Antibody mutations at the interface with a DUF3168 domain-containing protein

Target, a DUF3168 domain-containing protein: MIQQQLFNALKPLVSGRCFYEVIPDTNKEYPVLVYQFPTITPNSALEDGDLDDFTVQIDIYSPNPDDIFALRKPIFTALTENFDFAERVNDFSDYEPDTKLHRRVMTCQIAYGE

Starting antibody Fv, numbered sequentially along each chain: VH: QVQLVQSGAEVKKPGSSVKVSCKASGGTLRKMDISWVRQAPGQGLEWMGWIEGADGHTNYAQKFQGRVIITADESSNTAYMELNSLKSEDTAVYYCAKEKLVVDTGPNAGAFFLLDIWGQGTMVTVSS VL: DIVLTQTPLSLPVSLGDQASISCRSSQSLVFSNGNTYLHWYLQKPGQSPKLLIYKVSNRDSGVPDRFSGSGSGTDFTLKISRVEAEDLGVYFCSQDRLGETYTFGAGTKLELK

Here is the predicted structure of the unmutated complex.
Amino acid sequence: MIQQQLFNALKPLVSGRCFYEVIPDTNKEYPVLVYQFPTITPNSALEDGDLDDFTVQIDIYSPNPDDIFALRKPIFTALTENFDFAERVNDFSDYEPDTKLHRRVMTCQIAYGE
Amino acid sequence: QVQLVQSGAEVKKPGSSVKVSCKASGGTLRKMDISWVRQAPGQGLEWMGWIEGADGHTNYAQKFQGRVIITADESSNTAYMELNSLKSEDTAVYYCAKEKLVVDTGPNAGAFFLLDIWGQGTMVTVSS
Amino acid sequence: DIVLTQTPLSLPVSLGDQASISCRSSQSLVFSNGNTYLHWYLQKPGQSPKLLIYKVSNRDSGVPDRFSGSGSGTDFTLKISRVEAEDLGVYFCSQDRLGETYTFGAGTKLELK
Repeated sequence: MIQQQLFNALKPLVSGRCFYEVIPDTNKEYPVLVYQFPTITPNSALEDGDLDDFTVQIDIYSPNPDDIFALRKPIFTALTENFDFAERVNDFSDYEPDTKLHRRVMTCQIAYGE
Repeated sequence: QVQLVQSGAEVKKPGSSVKVSCKASGGTLRKMDISWVRQAPGQGLEWMGWIEGADGHTNYAQKFQGRVIITADESSNTAYMELNSLKSEDTAVYYCAKEKLVVDTGPNAGAFFLLDIWGQGTMVTVSS
Repeated sequence: DIVLTQTPLSLPVSLGDQASISCRSSQSLVFSNGNTYLHWYLQKPGQSPKLLIYKVSNRDSGVPDRFSGSGSGTDFTLKISRVEAEDLGVYFCSQDRLGETYTFGAGTKLELK
């Protein structure tokens, strides 16, 4: 459920090139988003409300660093529009010389529920 | 429907500061991104910066970096723009505007932003 | 920084005339996905700006078909096929291609002769 809602929110930003955990070997085009849940903390304090709290990591990959910079704001806005709560936890860039890809790693806390 | 209502006109002396408010209704500021744009008399529009309502993150136009402070108060559903060290050339109408994320579909899909809902404007006059 | 240069700055017309407004960018506005993020706003006297055309040629909801936008790369044009009194005001081009900033042209005032 959370994975599908996240996928549906993110995939339009990148022409459907949005993948869980790994980029398929068949992928040839960029930019690409990869999402994962490095930790899932059931929000038991929200048993008074109906809200689960998730840490999501969203990676942007592209050989063009302008894509990395330009997609940051649209991604966060898509989270705030599609979830009850979204907050940025961490955000940094690096470069993978073997693949010649720039990467931006966004870690966000999102809440799902009423 | 979202509406943005700004504070009233102000007259300021050079060297002072102004803080313009922008109250949102018909939506929650926490889910909005707000830009500030000014227009000097008889002149064009000049973008000053934006704030993400969800976490208070800002980006300022270089011309205003160090002089402008944009903030948001979730409890009052109000965004603010403060401009410091005022000069006569800062005389302008100041607008807040809600950003709209537009997502293209099709082979060249992508996302971009527009300013779709504007406040009524706040005239700030800087004179000695 | 991207600079948008509009010409003319003032465009006197008679009602029923065709009007043409130019916007030139200091650098290409084409994004890596092939889209061009150049928009037009109209500010009528005493009003806030309102979106007119987005992505070069797409009319916003409720915008009459006498308005058309065209162009590519760095050179863009807004045309009004038959100017009506409600079209008077200041026209601005704008860009947001990088997603982090906005830029506006200086404006073109469409006014009666």

All structures and binding effects here are model predictions, and experiments might show something different.

1. What happens when heavy-chain A111→E and F113→Q are combined with light-chain F31→I? Prediction: The calculation strongly disfavors them, and the starting design remains the incumbent. In that design, heavy-chain F113 rests on target K73, P74 and T77, heavy-chain A111 grazes target L13, and light-chain F31 lies against target A70. The variant cannot be placed reliably, so its contacts are unknown, though losing both aromatic rings is a plausible cause.

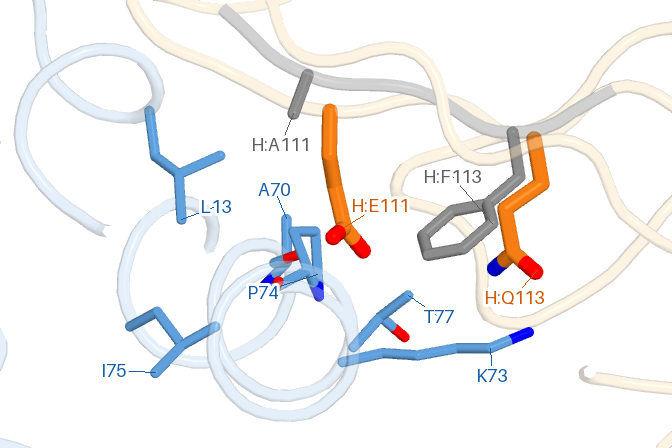
Heavy-chain A111→E and F113→Q are overlaid on the earlier pose near target L13, K73, P74 and T77, with old side chains gray, new ones orange and target residues blue. In every panel, a dashed line is a polar contact in that particular model; only those that persist from model to model count as bonds in the text.

2. How does heavy-chain F113→Q fare alongside heavy-chain V103→I? Prediction: Modelled affinity is lower than the incumbent's. The isoleucine keeps valine's contact with target P12 and adds L13. The glutamine hydrogen-bonds to target K73 and T77 but gives up the ring's packing against P74 and T77, suggesting that polar bonds are a poor substitute for covering this helix.

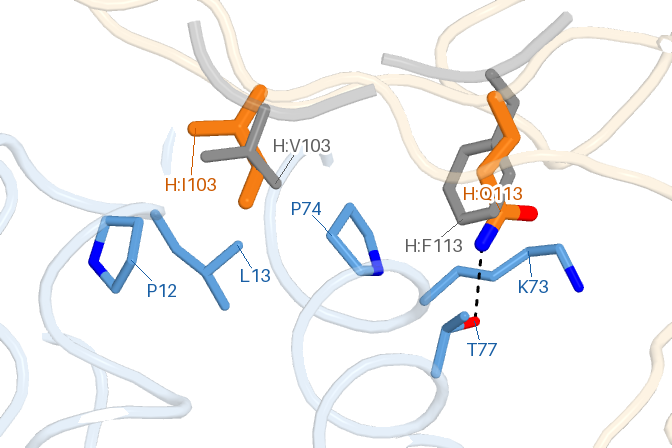
Heavy-chain F113→Q and V103→I appear with target P12, L13, K73, P74 and T77.

3. What follows from heavy-chain L101→G with light-chain E100→I? Prediction: The modelled interface deteriorates sharply. The original leucine sits against target T77 and the glutamate against target F69, whereas the variant has no dependable binding geometry. Glycine probably leaves a gap over the helix, but this trial cannot separate that from the lost charge.

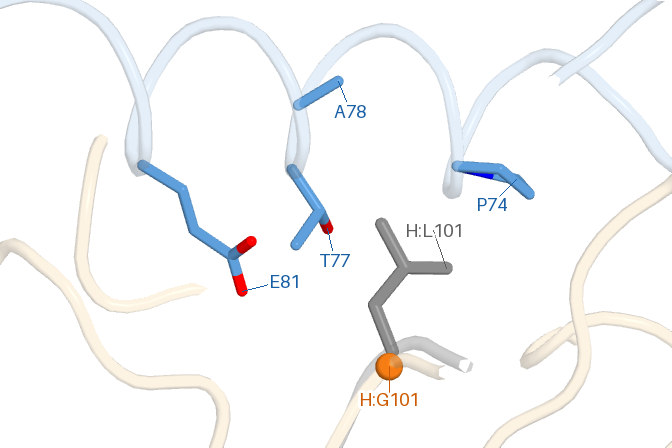
Heavy-chain L101→G is overlaid on the earlier pose beside target P74, T77, A78 and E81.

4. What about heavy-chain L101→F with light-chain G99→Q? Prediction: The pair is favored by the calculation, and both mutations enter the incumbent. Where leucine meets only target T77, phenylalanine spans P74, T77, A78 and E81. Heavy-chain G110 also gains a backbone-to-backbone hydrogen bond with target P12. Light-chain position 99 merely trades a faint contact with target K73 for one with F69, so the broad ring seems the likelier contributor, though it is not tested alone.

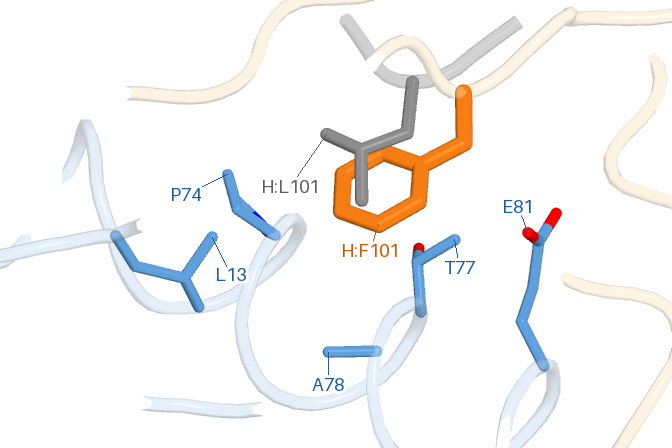
Heavy-chain L101→F is shown with target P74, T77, A78 and E81.

5. How do heavy-chain F113→H and light-chain F31→L compare with the incumbent? Prediction: Computed affinity is lower. Histidine only brushes target K73, where phenylalanine covers K73, P74 and T77, and leucine keeps target A70 but loses L71. The antibody also shifts, and heavy-chain W50 and V103 lose their packing against target K73 and P12, respectively. The smaller side chains may seat the helix less well.

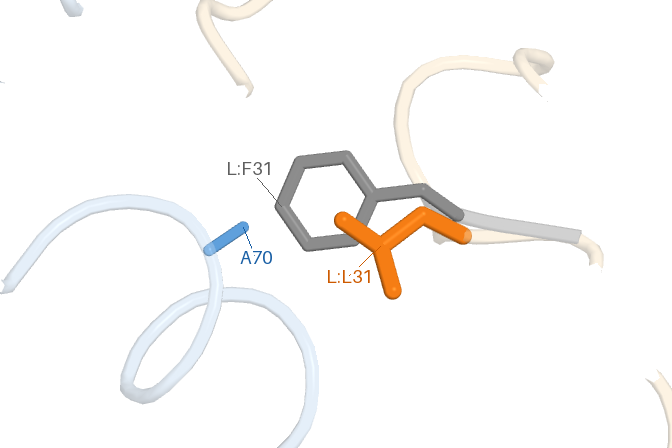
Light-chain F31→L is drawn near target A70, with the old binder overlaid on the new pose.

6. What is the effect of heavy-chain D33→H and H57→F? Prediction: The modelled interface improves, and both mutations are carried forward. In the incumbent, heavy-chain D33 forms a salt bridge with target K73. Histidine instead leans against that lysine and hydrogen-bonds to target T77. At heavy-chain position 57, a marginal contact with target R88 becomes packing against R72 and R88, while light-chain R97 gains a salt bridge to target D66. Long lysine and arginine side chains offer surface as well as charge, which may be why rings suit them.

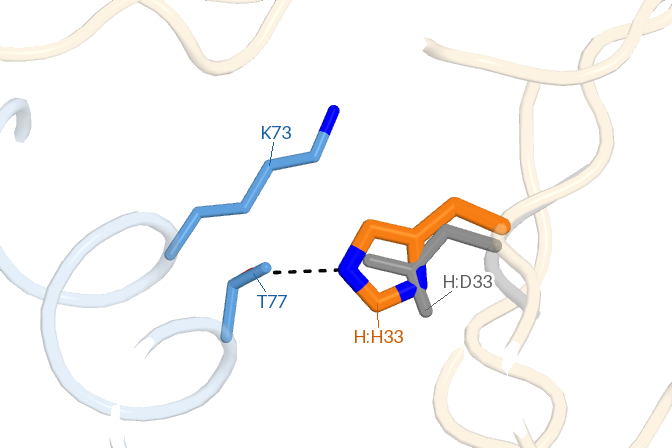
Heavy-chain D33→H appears beside target K73 and T77.

7. Where do heavy-chain A54→V, F57→H and A109→G lead? Prediction: Expected affinity is essentially unchanged, so the incumbent stays. Valine reaches target T80 as well as F76, histidine keeps target R88 but loses R72, and glycine loosens the contact with target S15. Elsewhere, heavy-chain N108 gains a backbone hydrogen bond to target S15, and heavy-chain R30 stops packing against target F85. Gains and losses appear to cancel.

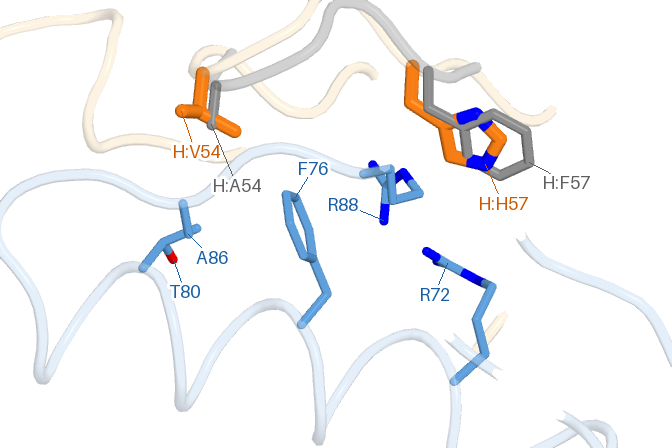
Heavy-chain A54→V and F57→H are shown with target R72, F76, T80 and R88.

8. How does the design respond to heavy-chain A54→L and A109→P? Prediction: This combination is disfavored by the calculation. Leucine extends from target F76 to T80 and A86, and proline retains alanine's contact with target S15. However, heavy-chain H33 exchanges its hydrogen bond to target T77 for simple packing. That loss may matter, but the contacts give no clear explanation.

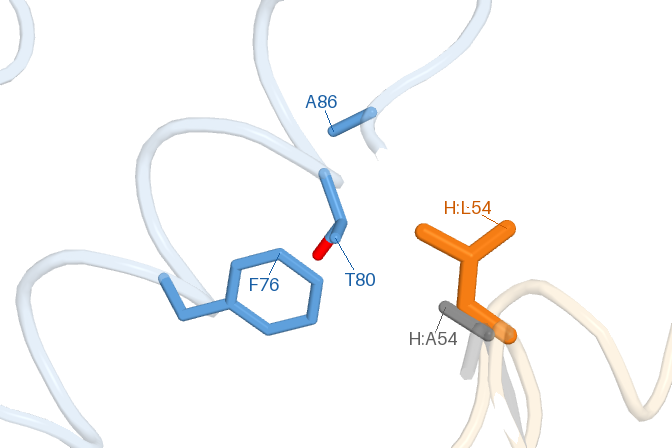
Heavy-chain A54→L is drawn with target F76, T80 and A86.

9. What if heavy-chain A109→P accompanies light-chain L98→G and Q99→G? Prediction: Modelled affinity is higher, and all three mutations pass into the incumbent, restoring the original glycine at light-chain position 99. Its backbone now hydrogen-bonds to target K73, which the glutamine only skims, and light-chain E100 also settles against that lysine. Meanwhile, light-chain position 98 gives up packing against target D66, and the proline only grazes target P12 and S15. Adjacent glycines may let the light-chain loop fit more closely around the lysine, though no mutation is isolated.

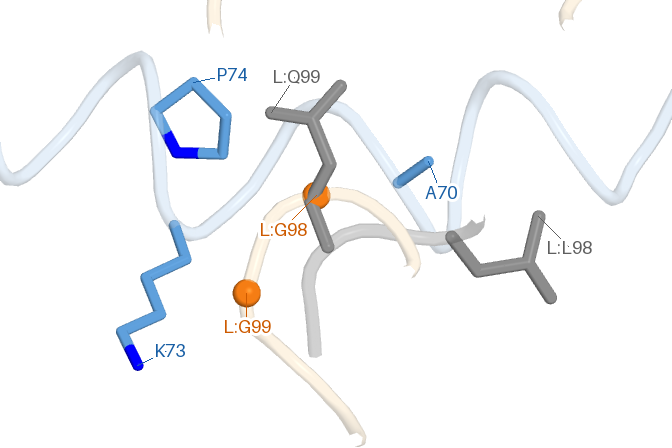
Light-chain L98→G and Q99→G appear near target A70, K73 and P74, with the old binder overlaid on the new pose.

10. What comes of heavy-chain E52→N with light-chain Y102→W? Prediction: The modelled interface deteriorates. Neutral asparagine loses glutamate's salt bridges to target R72 and R88 and scarcely reaches F76. Tryptophan makes no lasting contact, where tyrosine lightly touches target K73. Hydrogen bonds to target T77 and P12 also disappear. Removing an acid beside the arginines is a likely part of the cost.

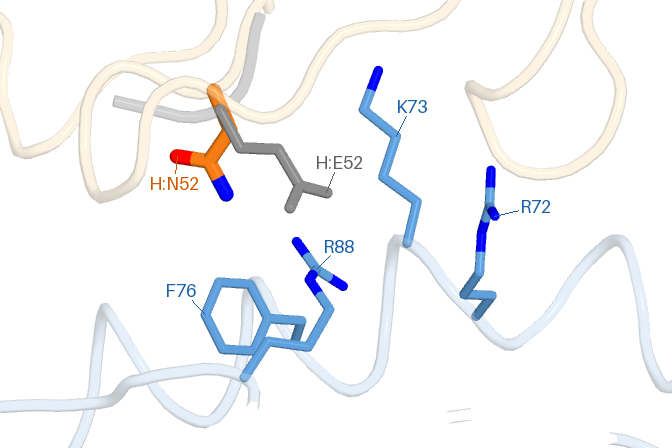
Heavy-chain E52→N is shown with target R72, F76 and R88.

11. How do heavy-chain F101→Y and F113→R fare with light-chain G98→L? Prediction: Computed affinity is far lower. The incumbent's phenylalanines together cover target K73, P74, T77, A78 and E81, with light-chain G98 just touching the same helix. No reliable pose emerges for the variant. An arginine next to target K73 could cause repulsion, but the other mutations may share the blame.

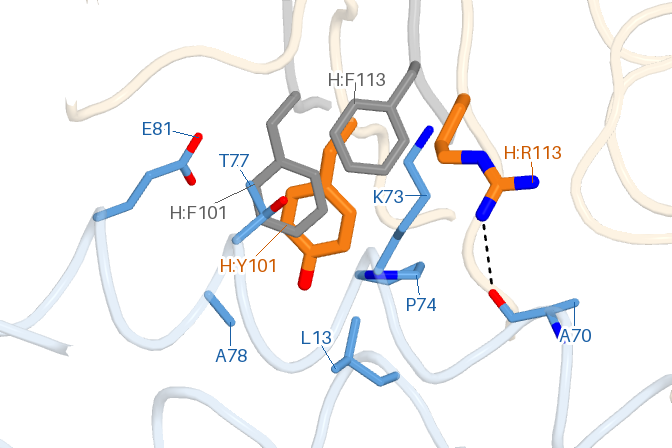
Heavy-chain F101→Y and F113→R are drawn with target K73, P74, T77, A78 and E81.

12. What results from heavy-chain W50→Y and E99→L plus light-chain G98→D? Prediction: The calculation disfavors the set. Tyrosine preserves packing against target K73 and adds a hydrogen bond to R72, while aspartate meets target F69. Leucine, however, cannot keep glutamate's salt bridge to target K73, and light-chain E100 loses its packing there too. A weaker hold on this lysine may outweigh the additions.

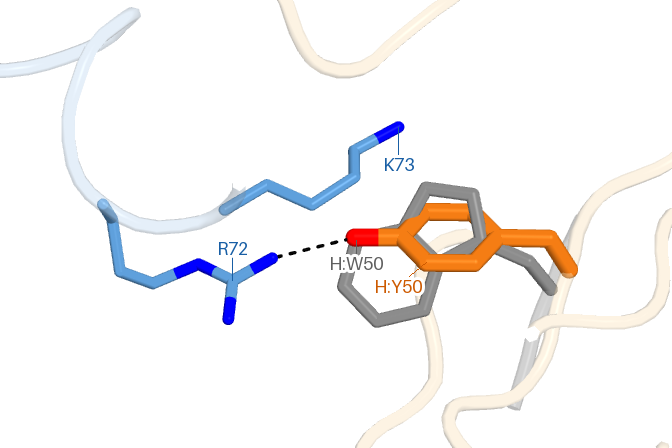
Heavy-chain W50→Y appears beside target R72 and K73.

13. What do light-chain F31→V, G98→S and Y102→H do together? Prediction: Expected affinity falls below the incumbent's. Serine takes over phenylalanine's contact with target A70, but neither valine nor histidine engages the target consistently. Light-chain R97 loses its salt bridge to target D66, and light-chain E100 its packing against target K73, so the loop may be seated less well.

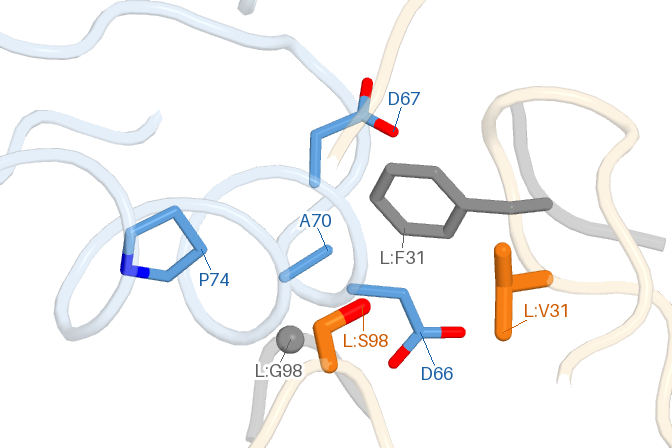
Light-chain G98→S and F31→V are shown with target D66, D67, A70 and P74.

14. How does heavy-chain F113→Y perform with light-chain G99→R? Prediction: The modelled interface deteriorates greatly. Tyrosine retains the ring's packing and adds hydrogen bonds to target T77 and the K73 backbone. Arginine swaps glycine's backbone bond to target K73 for a salt bridge with D66. Elsewhere, heavy-chain H33 loses its hydrogen bond to target T77, heavy-chain E52 its bridge to target R72, and heavy-chain F57 its packing against target R88. The local gains seem to come at the expense of the wider fit.

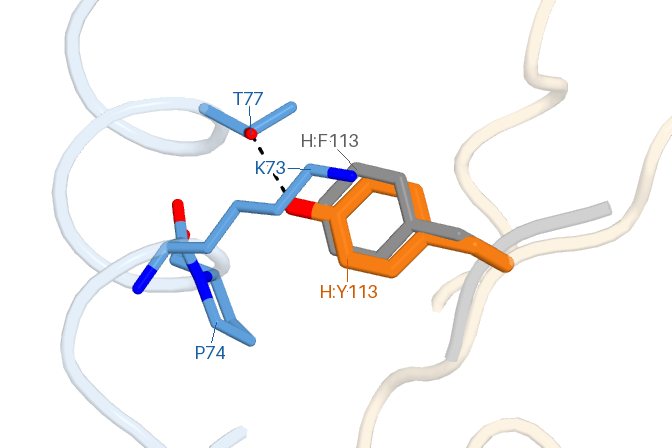
Heavy-chain F113→Y is drawn with target K73, P74 and T77.

15. What happens with heavy-chain R30→W, W50→R and E52→M? Prediction: The variant is heavily disfavored by the calculation. In the incumbent, the arginine lies against target F85, the tryptophan against target K73, and the glutamate pairs with target R72 and R88. The new complex is too uncertain to interpret, but adding a positive charge and removing a negative one at this basic patch is probably unfavorable.

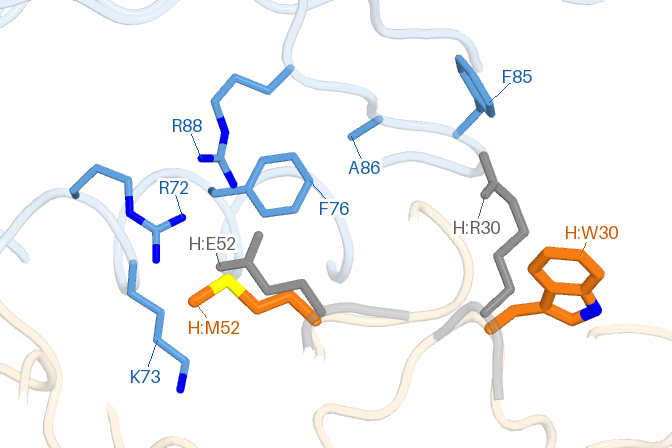
Heavy-chain E52→M and R30→W are overlaid on the earlier pose near target R72, F76, F85 and R88.

16. What is the effect of heavy-chain E52→L and F101→P? Prediction: Modelled affinity is lower. Leucine rests against target K73 and F76 but forfeits the salt bridges to R72 and R88. Proline keeps only target T77 from the ring's broad footprint, and heavy-chain G110 loses its backbone bond to target P12. Both lost charge pairing and reduced coverage may contribute.

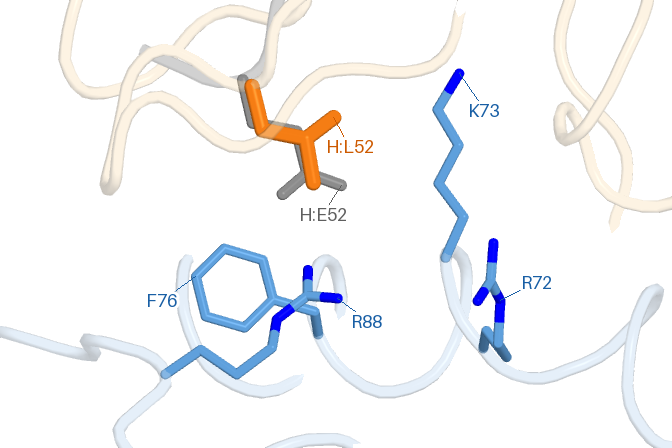
Heavy-chain E52→L appears with target R72, K73, F76 and R88.

The best design overall is the incumbent from trial 9, with a confidently modelled interface and far higher predicted affinity than the start. It carries heavy-chain D33→H, H57→F, L101→F and A109→P, together with light-chain L98→G.

Final antibody Fv: VH: QVQLVQSGAEVKKPGSSVKVSCKASGGTLRKMHISWVRQAPGQGLEWMGWIEGADGFTNYAQKFQGRVIITADESSNTAYMELNSLKSEDTAVYYCAKEKFVVDTGPNPGAFFLLDIWGQGTMVTVSS VL: DIVLTQTPLSLPVSLGDQASISCRSSQSLVFSNGNTYLHWYLQKPGQSPKLLIYKVSNRDSGVPDRFSGSGSGTDFTLKISRVEAEDLGVYFCSQDRGGETYTFGAGTKLELK

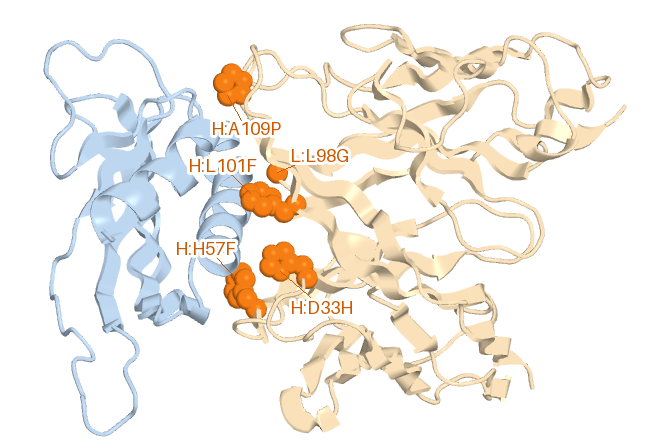
The whole final complex shows the target in pale blue, the antibody in pale orange and the side chains that differ from the start as orange spheres.

Against this target, the predictions favor aromatic cover over the helical residues K73, P74, T77, A78 and E81, supplied by phenylalanines at heavy-chain positions 101 and 113. Light-chain F31 extends that cover to target A70. Target K73 is best surrounded, with rings from heavy-chain H33 and W50, an acid from heavy-chain E99, and the backbone of light-chain G99 in a glycine pair.

Target R72 and R88 call for acids, namely heavy-chain E52 for both, heavy-chain D55 for R88 and light-chain E100 for R72, with the heavy-chain F57 ring alongside. At the edges, the favored design pairs light-chain R97 with target D66 and the heavy-chain G110 backbone with target P12.

The calculations disfavor variants that put polar or charged residues at heavy-chain position 113, shrink heavy-chain F101 or light-chain F31, or neutralize heavy-chain E52 or E99. Because every trial combines mutations, these preferences are inferences. Added contacts generally bring no predicted benefit when the surrounding salt bridges and hydrogen bonds are lost.